The nanobody described here covers a helix-and-loop surface toward the C-terminal end of its target, where greasy side chains sit beside acidic and polar ones. The target is the Rap1a immunity protein domain-containing protein from Thalassospira sp.; the sequence shown may be one domain of it. All structures here are predicted, and each binding verdict is computed from the predicted interface; nothing is measured.

Target sequence: MKRLLCTILLSLVVLPSANADTGNDLLSMCSDSRDEAQLYCVTYINGIVDGLSIVPNKTFCAPTGVDWRQVRDISIEYINGLPEFRHVLAAILVNSAMTEAFPCQN

Starting nanobody: QVQLQESGGGLVQAGGSLRLSCAVSGITVKNYIHYWYRQAPGKQRELVAIIFVLDYTSYADSAKGRFTISRDNTKNTVYLQMDNLKPEDTAVYYCNARIRGRDYWGQGTQVTVSS

Backbone model:
């Protein structure tokens, strides 16, 4: 009976450092016409907005009826309007876009 | 009503420094994004510095390392510290905020850098 020695070749995979996406990275995802890229674009932006909407010191207050399409469009328009600043973190840019559109006042 | 008013401009020799102030009323500066723009004669207005929510800052390449945007929440004032000034920094400087799709501008303050 031959013992099958399955030699698992454990290759050392050098993973890149995990970094938060920039405005450039977000625009790249959002400009890709493939359905999966568009889903990532919308999901990424909505994840940022949902996370920031529940913090105690939130800076934006979206009214009832604002949907994910409007959130996406506000965010993309803001980032497109700042070409020299697109290297800023996407979370900062999305938060700022929503704050300018829907400030909480005070 | 939201009002912005710049001050602190003037004539300075190259290599010198100025601090511009933007006095803000009608909103709390802490909760909004503020911008510094400049416009030289015959040129388009250009964005030079941003202070984002949570006090993150960013600068145009022409300003990076020389200009510092900040705010003082107790005085409700936004600042632009300008160091190592060059003749090409000569412009009218404007502070700006955008609220619900409307831009609010100050009247501007002249900065003139002589060689």
């Amino acid at each position: 009976m031959k013992r099958l020695l399955c030699t698992i070749l454990l290759s050392l995979v050098v993973l890149p450092s995990a970094n938060a996406d920039t405005g450039n990275d977000l625009l790249s995802m959002c400009s890709d016409s493939r359905d999966e890229a568009q889903l990532y674009c919308v999901t990424y932006i909505n994840g940022i907005v949902d996370g920031l909407s529940i913090v105690p010191n939130k800076t934006f207050c979206a009214p009832t009826g604002v949907d994910w399409r409007q959130v996406r469009d506000i965010s993309i328009e803001y980032i497109n309007g700042l070409p020299e600043f697109r290297h800023v973190l996407a979370a900062i840019l999305v938060n700022s876009a929503m704050t300018e559109a829907f400030p909480c006042q005070n | 009503q939201v009002q912005l008013q710049e001050s602190g401009g003037g004539l300075v020799q190259a290599g010198g420094s100025l601090r511009l102030s933007c006095a803000v009323s009608g909103i709390t500066v802490k909760n909004y994004i503020h911008y510094w723009y400049r416009q030289a004669p015959g040129k388009q207005r250009e964005l030079v510095a941003i202070i984002f929510v949570l006090d993150y800052t960013s600068y145009a390449d022409s300003a990076k390392g020389r200009f510092t945007i900040s705010r003082d929440n107790t005085k409700n004032t936004v600042y632009l510290q300008m160091d190592n000034l060059k003749p090409e920094d000569t412009a009218v400087y404007y502070c700006n905020a955008r609220i619900r799709g409307r831009d609010y501008w100050g009247q501007g303050t002249q900065v003139t850098v002589s060689s």

Residues are numbered sequentially along each chain, not by an antibody scheme. On the target, Leu82, Phe85, Val88, Ile92 and Leu93 form the greasy part of the surface. Ser96, Thr99 and Glu100 continue along a helix, and Pro103 and Cys104 lie in the loop after it. In the starting model, the binder's CDR2 covers the greasy part: Ile50 sits against Leu82 and Phe85, and Phe52 against Val88, Ile92, Leu93 and Ser96. CDR1 supplies Tyr32 against Pro103, Ile33 against the helix, and Tyr35, which hydrogen-bonds to Tyr78 and Glu100. CDR3 brings Arg98 and Arg100 to Glu100 and Pro103.

Each mutant below is built on the best design so far and replaces it only if predicted to bind better.

### Mutant 1: Phe52Gln/Leu54Asn

Looking at Phe52Gln/Leu54Asn, both in CDR2, the predicted binding verdict is strongly unfavorable, and the starting design stays in place. Phe52 fills the greasy patch of Val88, Ile92 and Leu93 and also meets Ser96, while Leu54 only grazes Asn57. The mutant has no reliably modelled interface, so its new contacts cannot be read. A likely reason is that polar Gln52 suits this greasy patch poorly, though the two mutations are not separated.

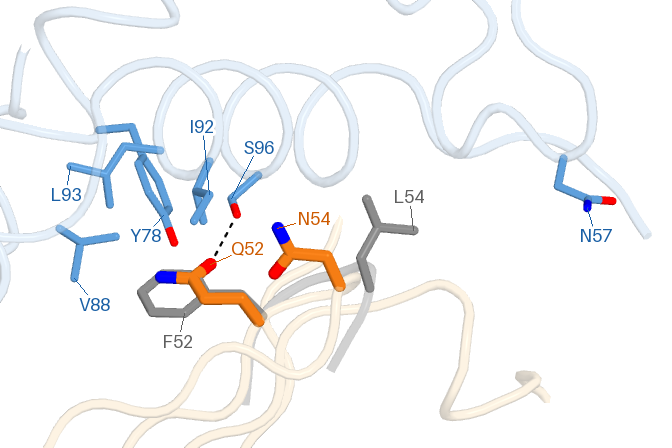
Close-up of Phe52Gln/Leu54Asn with target residues Asn57, Tyr78, Val88, Ile92, Leu93 and Ser96; the old side chains are gray, the new ones orange and the target's residues blue. Dashes in these pictures mark polar contacts in a single prediction; the text counts only contacts that most of the models share.

### Mutant 2: Ser58Gly/Arg98Lys

The predicted affinity conferred by Ser58Gly (CDR2) with Arg98Lys (CDR3) roughly equals that of the best design so far, which is kept. Ser58 rests against the target's Phe85 and Arg98 against its Glu100; Gly58 and Lys98 touch the same residues only lightly. Lysine keeps the positive charge near Glu100, which may help explain why so little changes.

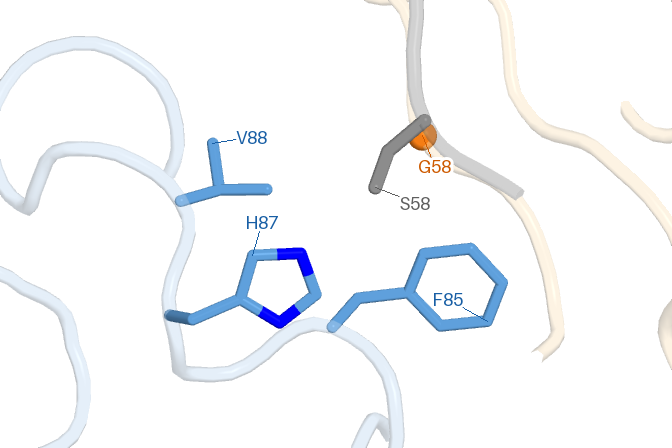
Close-up of Ser58Gly with target residues Phe85, His87 and Val88.

### Mutant 3: Tyr32Ser/Phe52His/Val53Phe

Curator note: with Tyr32Ser, Phe52His and Val53Phe in place, the binder plausibly binds the target far worse, by prediction, and is set aside. Before the change, Tyr32 in CDR1 meets Pro103, Phe52 covers the greasy patch, and Val53 beside it touches Thr59 and Thr99. No dependable interface is modelled afterwards. Histidine is more polar than phenylalanine, which may cost contact at position 52, but the share of each mutation stays unknown.

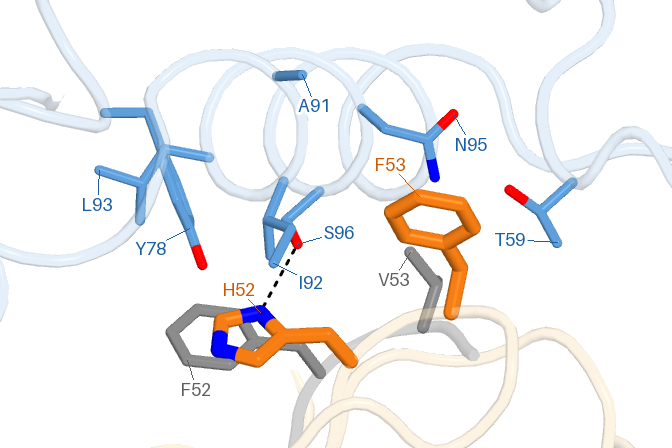
Close-up of Phe52His/Val53Phe with target residues Thr59, Tyr78, Ala91, Ile92, Leu93, Asn95 and Ser96.

### Mutant 4: Tyr56His/Ser58Gly

Under Tyr56His/Ser58Gly, both in CDR2, the predicted affinity of this binder hardly moves, and the best design so far is unchanged. Tyr56 lies against the target's Ile92, and His56 still does. Gly58 again only brushes Phe85, where Ser58 had fuller contact. Histidine is also an aromatic ring, which probably lets it stand in for tyrosine here.

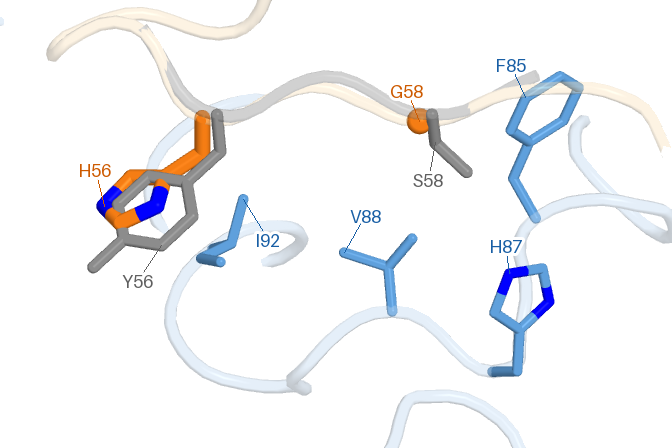
Close-up of Tyr56His/Ser58Gly with target residues Phe85, His87, Val88 and Ile92.

### Mutant 5: Tyr32Arg/Ile33Phe/Ile50Gly

Under the Tyr32Arg/Ile33Phe/Ile50Gly variant, interaction with the target is predicted to be strongly disfavoured, and the mutant is dropped. Arg32 loses the contact Tyr32 had with Pro103. Phe33 trades Thr99 for Tyr78 while keeping Ser96 and Glu100. Gly50 loses Leu82 and only grazes Phe85. The whole pose shifts: Tyr35 gives up its hydrogen bonds to Tyr78 and Glu100 and moves to Phe85, while Asn31 reaches Thr59 and Tyr37 hydrogen-bonds to Glu84. Glycine has no side chain to cover the greasy residues, a plausible part of the loss, but three mutations act together.

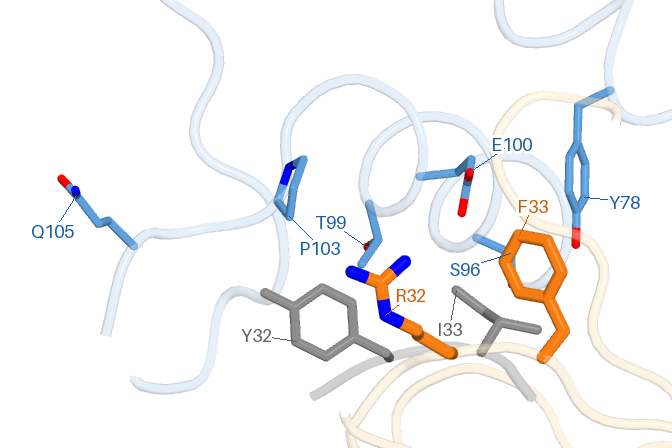
Close-up of Tyr32Arg/Ile33Phe with target residues Tyr78, Ser96, Thr99, Glu100, Pro103 and Gln105.

### Mutant 6: Phe52Leu/Ser58Thr/Arg98Lys

Looking at Phe52Leu/Ser58Thr/Arg98Lys, the predicted binding verdict is strongly unfavorable, so the best design so far stands. The residues replaced are Phe52 on the greasy patch, Ser58 against Phe85 and Arg98 against Glu100, and the model gives no trustworthy contacts for their successors. Arg98Lys made little difference alongside Ser58Gly, so suspicion falls more on the other two. Leucine is greasy but smaller than phenylalanine and not aromatic, which may leave the patch less well covered.

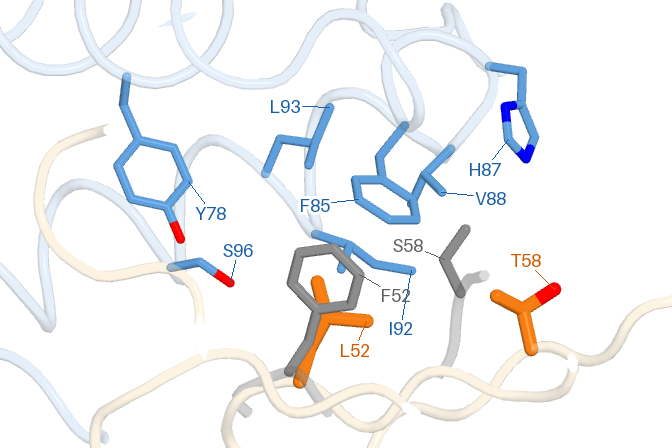
Close-up of Phe52Leu/Ser58Thr with target residues Tyr78, Phe85, His87, Val88, Ile92, Leu93 and Ser96.

### Mutant 7: Ile33Val

The predicted affinity conferred by Ile33Val, a single mutation in CDR1, exceeds that of the best design so far, and Val33 is carried forward. Ile33 touches Ser96, Thr99 and Glu100; Val33 keeps Ser96 and Glu100 and lets Thr99 go. Valine is slightly smaller and still greasy, so it may simply fit better against the helix, although the contact list alone, one contact shorter, does not show why.

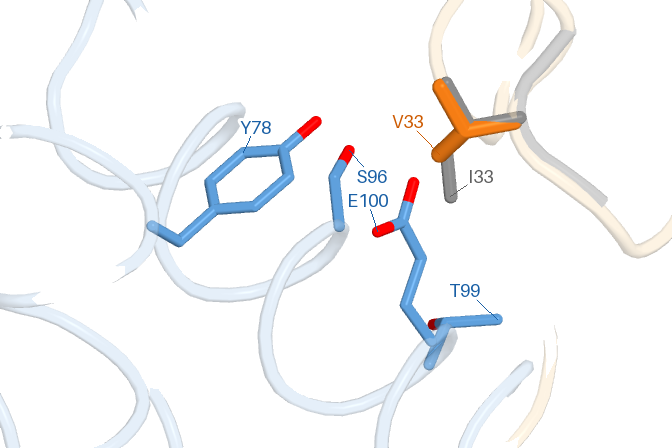
Close-up of Ile33Val with target residues Tyr78, Ser96, Thr99 and Glu100.

### Mutant 8: Thr28Asp/Arg98Gln

Curator note: with Thr28Asp (CDR1) and Arg98Gln (CDR3) in place, the binder plausibly binds the target far worse, by prediction, and the Val33 design is kept. Thr28 has no lasting contact with the target, and in this design Arg98 only skims Glu100. The mutant's interface is not modelled reliably. Together the mutations remove a positive charge and add a negative one, which may be unwelcome near Glu100, but the contacts do not explain so large a drop.

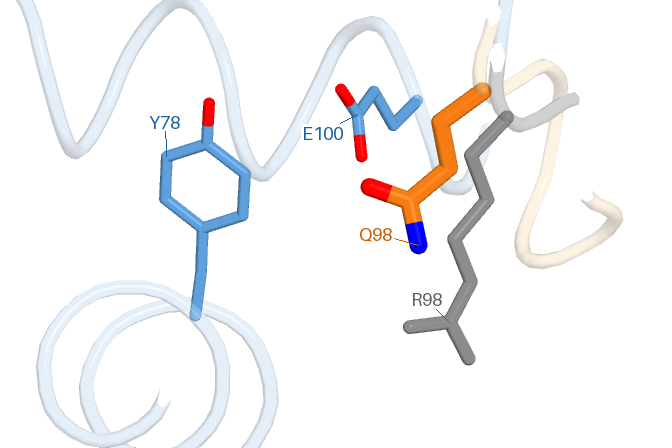
Close-up of Arg98Gln, laid onto the earlier design's pose, with target residues Tyr78 and Glu100.

### Mutant 9: Val29Asn/Leu54His/Ser58Ala

Under Val29Asn/Leu54His/Ser58Ala, the predicted affinity of this binder moves upward, and all three mutations are carried forward. Position 29, in CDR1, has no lasting target contact before or after. In CDR2, Leu54 grazes Asn57 and Asn95, whereas His54 settles against Asn57. Ala58 keeps the contact Ser58 had with Phe85, and Arg98 sits more firmly against Glu100. Histidine's polarity probably suits polar Asn57 better than leucine does, but the gain belongs to the trio.

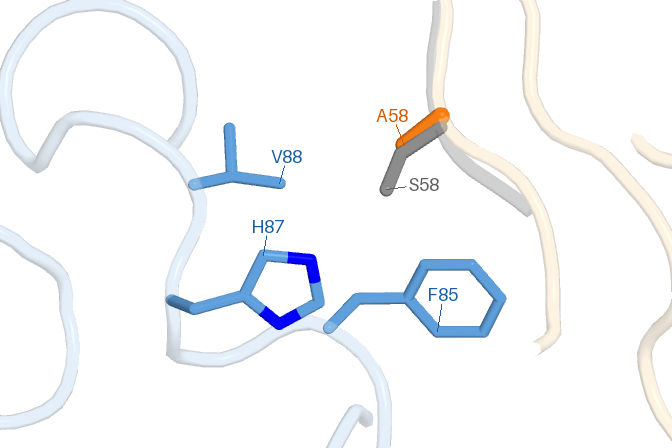
Close-up of Ser58Ala with target residues Phe85, His87 and Val88.

### Mutant 10: Tyr32Arg/Tyr59Asn

Under the Tyr32Arg/Tyr59Asn variant, interaction with the target is predicted to be largely unaffected, and the best design so far stays as it was. Tyr32 rests on Pro103; Arg32 touches Pro103, Cys104 and Asn106, each only lightly. In CDR2, Tyr59 and Asn59 alike merely graze Phe85, while Val53 picks up Ser96. That new contact and the scattered ones of Arg32 may offset the weaker hold on Pro103.

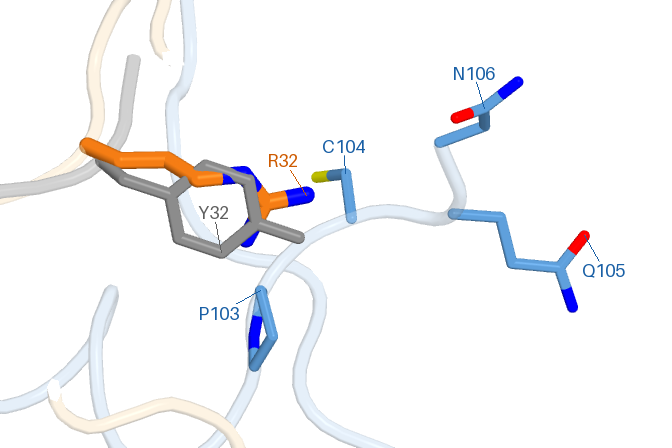
Close-up of Tyr32Arg with target residues Pro103, Cys104, Gln105 and Asn106.

### Mutant 11: Tyr59Phe/Arg98Leu

Looking at Tyr59Phe/Arg98Leu, the predicted binding verdict is unfavorable, and neither mutation is kept. Phe59 grazes Phe85 just as Tyr59 does. Leu98 still lies against Glu100, but Tyr32 loses its contact with Pro103. Leucine cannot offer the acidic Glu100 a positive charge, a plausible contribution to the loss, though the pair is not separated.

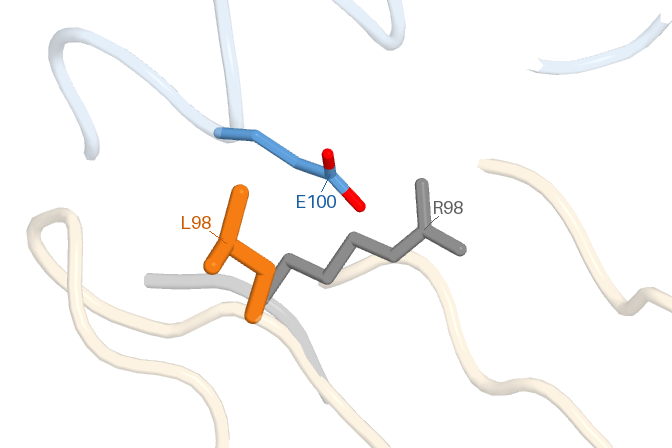
Close-up of Arg98Leu with target residue Glu100.

### Mutant 12: Ile99Arg

The predicted affinity conferred by Ile99Arg, alone in CDR3, roughly equals that of the best design so far, which remains the base. Ile99 brushes Glu100 and Pro103; Arg99 takes fuller contact with Pro103, and Val53 gains Ser96. The longer side chain probably reaches the proline better, yet the added contact brings no clear predicted benefit.

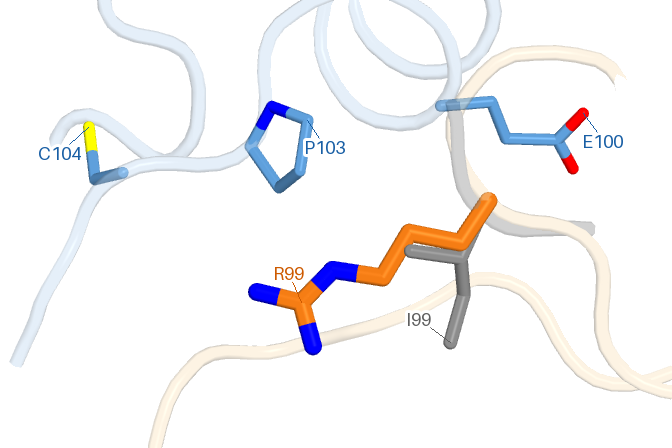
Close-up of Ile99Arg with target residues Glu100, Pro103 and Cys104.

### Mutant 13: Arg100Gly

Curator note: with Arg100Gly in place, the binder plausibly binds the target about the same, by prediction, and Arg100 is retained. The arginine's side chain meets Pro103 and hydrogen-bonds to that residue's backbone, and Gly100 loses both. The backbone-to-backbone hydrogen bond with Glu100 survives, Gly101 adds another, and Val53 gains Ser96. Since glycine has no side chain, the backbone bonds probably do much of the work here.

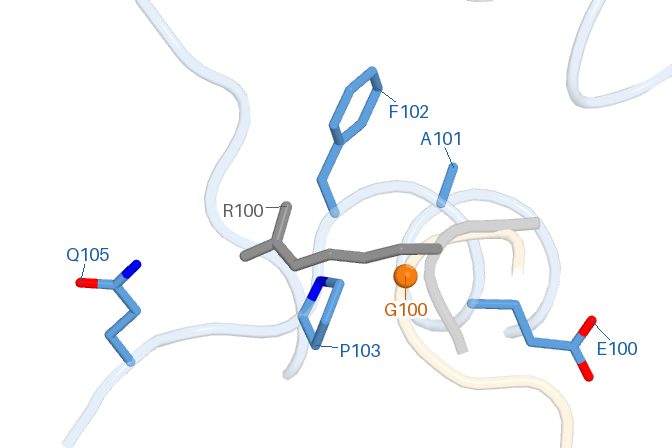
Close-up of Arg100Gly with target residues Glu100, Ala101, Phe102, Pro103 and Gln105.

### Mutant 14: Val53Ile/Arg98Gln/Arg100His

Under Val53Ile/Arg98Gln/Arg100His, the predicted affinity of this binder moves sharply downward, and the best design so far is kept. Ile53 holds Thr59 and Thr99 and adds Ser96, and Gln98 stays against Glu100. His100 still meets Pro103 but loses the hydrogen bonds to Glu100 and Pro103. Elsewhere, Tyr32 leaves Pro103 and His54 leaves Asn57. The lost bonds and contacts fit the fall, though no single mutation can be blamed.

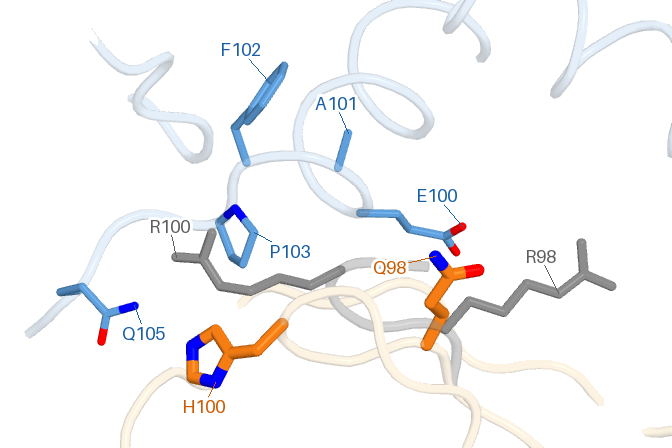
Close-up of Arg98Gln/Arg100His with target residues Glu100, Ala101, Phe102, Pro103 and Gln105.

### Mutant 15: Asn31Phe/Ile99Arg

Under the Asn31Phe/Ile99Arg variant, interaction with the target is predicted to be favoured, and both mutations are carried forward. In CDR1, Asn31 grazes Thr59 and Thr99, while Phe31 has no lasting contact of its own. Its neighbor Tyr32 gains both threonines, Arg99 meets Pro103, and Val53 exchanges Thr59 for Ser96. Ile99Arg alone made little difference, so the gain appears to need Phe31, perhaps through its effect on Tyr32; Asn31Phe by itself is untested.

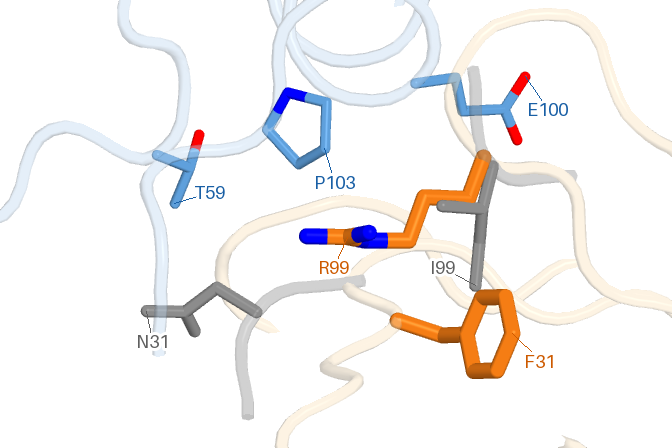
Close-up of Asn31Phe/Ile99Arg with target residues Thr59, Glu100 and Pro103.

### Mutant 16: Arg98Thr

Looking at Arg98Thr, a single mutation in CDR3, the predicted binding verdict is neutral, and Arg98 stays. Arg98 lies against Glu100, whereas the shorter, uncharged Thr98 only skims it. The rest of the interface probably makes up for this one contact.

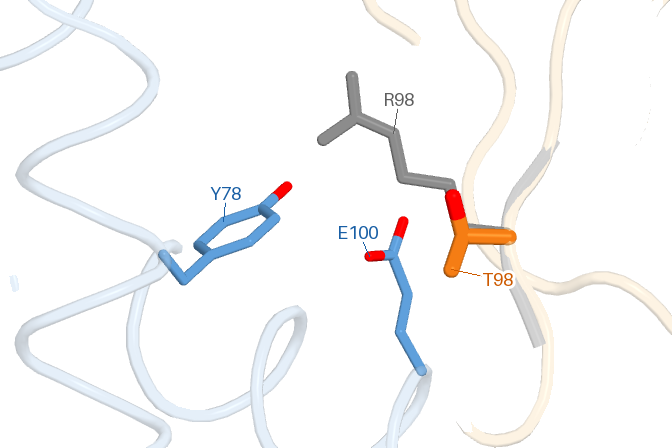
Close-up of Arg98Thr with target residues Tyr78 and Glu100.

### Mutant 17: Tyr32Gln/Ile50Tyr

The predicted affinity conferred by Tyr32Gln/Ile50Tyr trails far behind that of the best design so far, and neither mutation is kept. By now Tyr32 touches Thr59, Thr99 and Pro103 and hydrogen-bonds through its side chain to the backbone of Cys104, while Ile50 covers Leu82 and Phe85. The mutant yields no interface that can be trusted. Tyrosine is much bulkier than isoleucine and may not fit at position 50, but losing Tyr32 could matter as much.

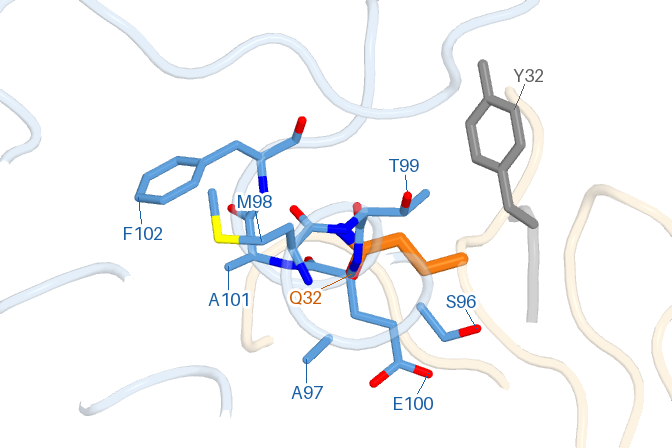
Close-up of Tyr32Gln, laid onto the earlier design's pose, with target residues Ser96, Ala97, Met98, Thr99, Glu100, Ala101 and Phe102.

### The final design

The best design overall is mutant 15. It carries Val29Asn, Asn31Phe, Ile33Val, Leu54His, Ser58Ala and Ile99Arg, and is predicted to bind far better than the starting nanobody.

Final nanobody: QVQLQESGGGLVQAGGSLRLSCAVSGITNKFYVHYWYRQAPGKQRELVAIIFVHDYTAYADSAKGRFTISRDNTKNTVYLQMDNLKPEDTAVYYCNARRRGRDYWGQGTQVTVSS

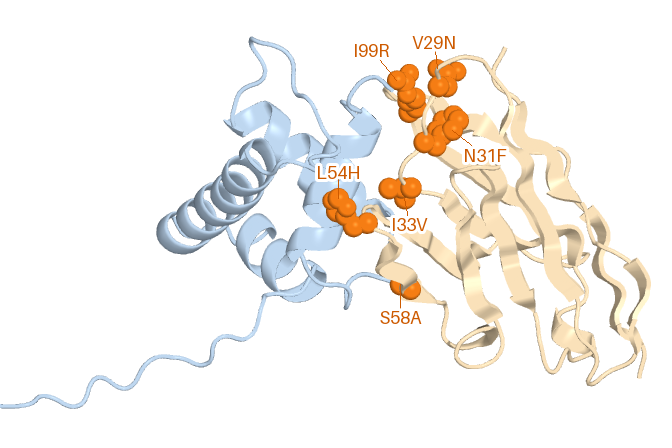
The whole final complex, with the target pale blue, the binder pale orange and the side chains that differ from the start shown as orange spheres.

### What this target wants from a binder

The predictions favor a greasy CDR2 core. Phe52 should stay large and aromatic against Val88, Ile92 and Leu93: glutamine, histidine and leucine all appear in mutants that fall far behind, though never alone. Ile50 suits Leu82 and Phe85, and both glycine and tyrosine there accompany large losses, again in combinations. Near Phe85, position 58 is best kept small: alanine is part of a gain, and glycine is tolerated.

Against the helix, a compact greasy side chain is favored at position 33, where valine over isoleucine is the one gain isolated to a single mutation. Tyr32 is worth keeping for its contacts with Thr59, Thr99 and Pro103, although arginine is tolerated in one pairing. His54 facing Asn57, and Phe31 together with Arg99, belong to gains whose shares are not separated.

In CDR3, the backbone hydrogen bond from position 100 to Glu100 seems to matter more than the arginine side chain. Position 98 is forgiving: threonine alone changes little. Leucine and glutamine there occur only in mutants that do worse, so they are poor first choices, but their own effect is unproven. Above all, the predictions advise against polar residues on the greasy patch and against changing several contact positions at once.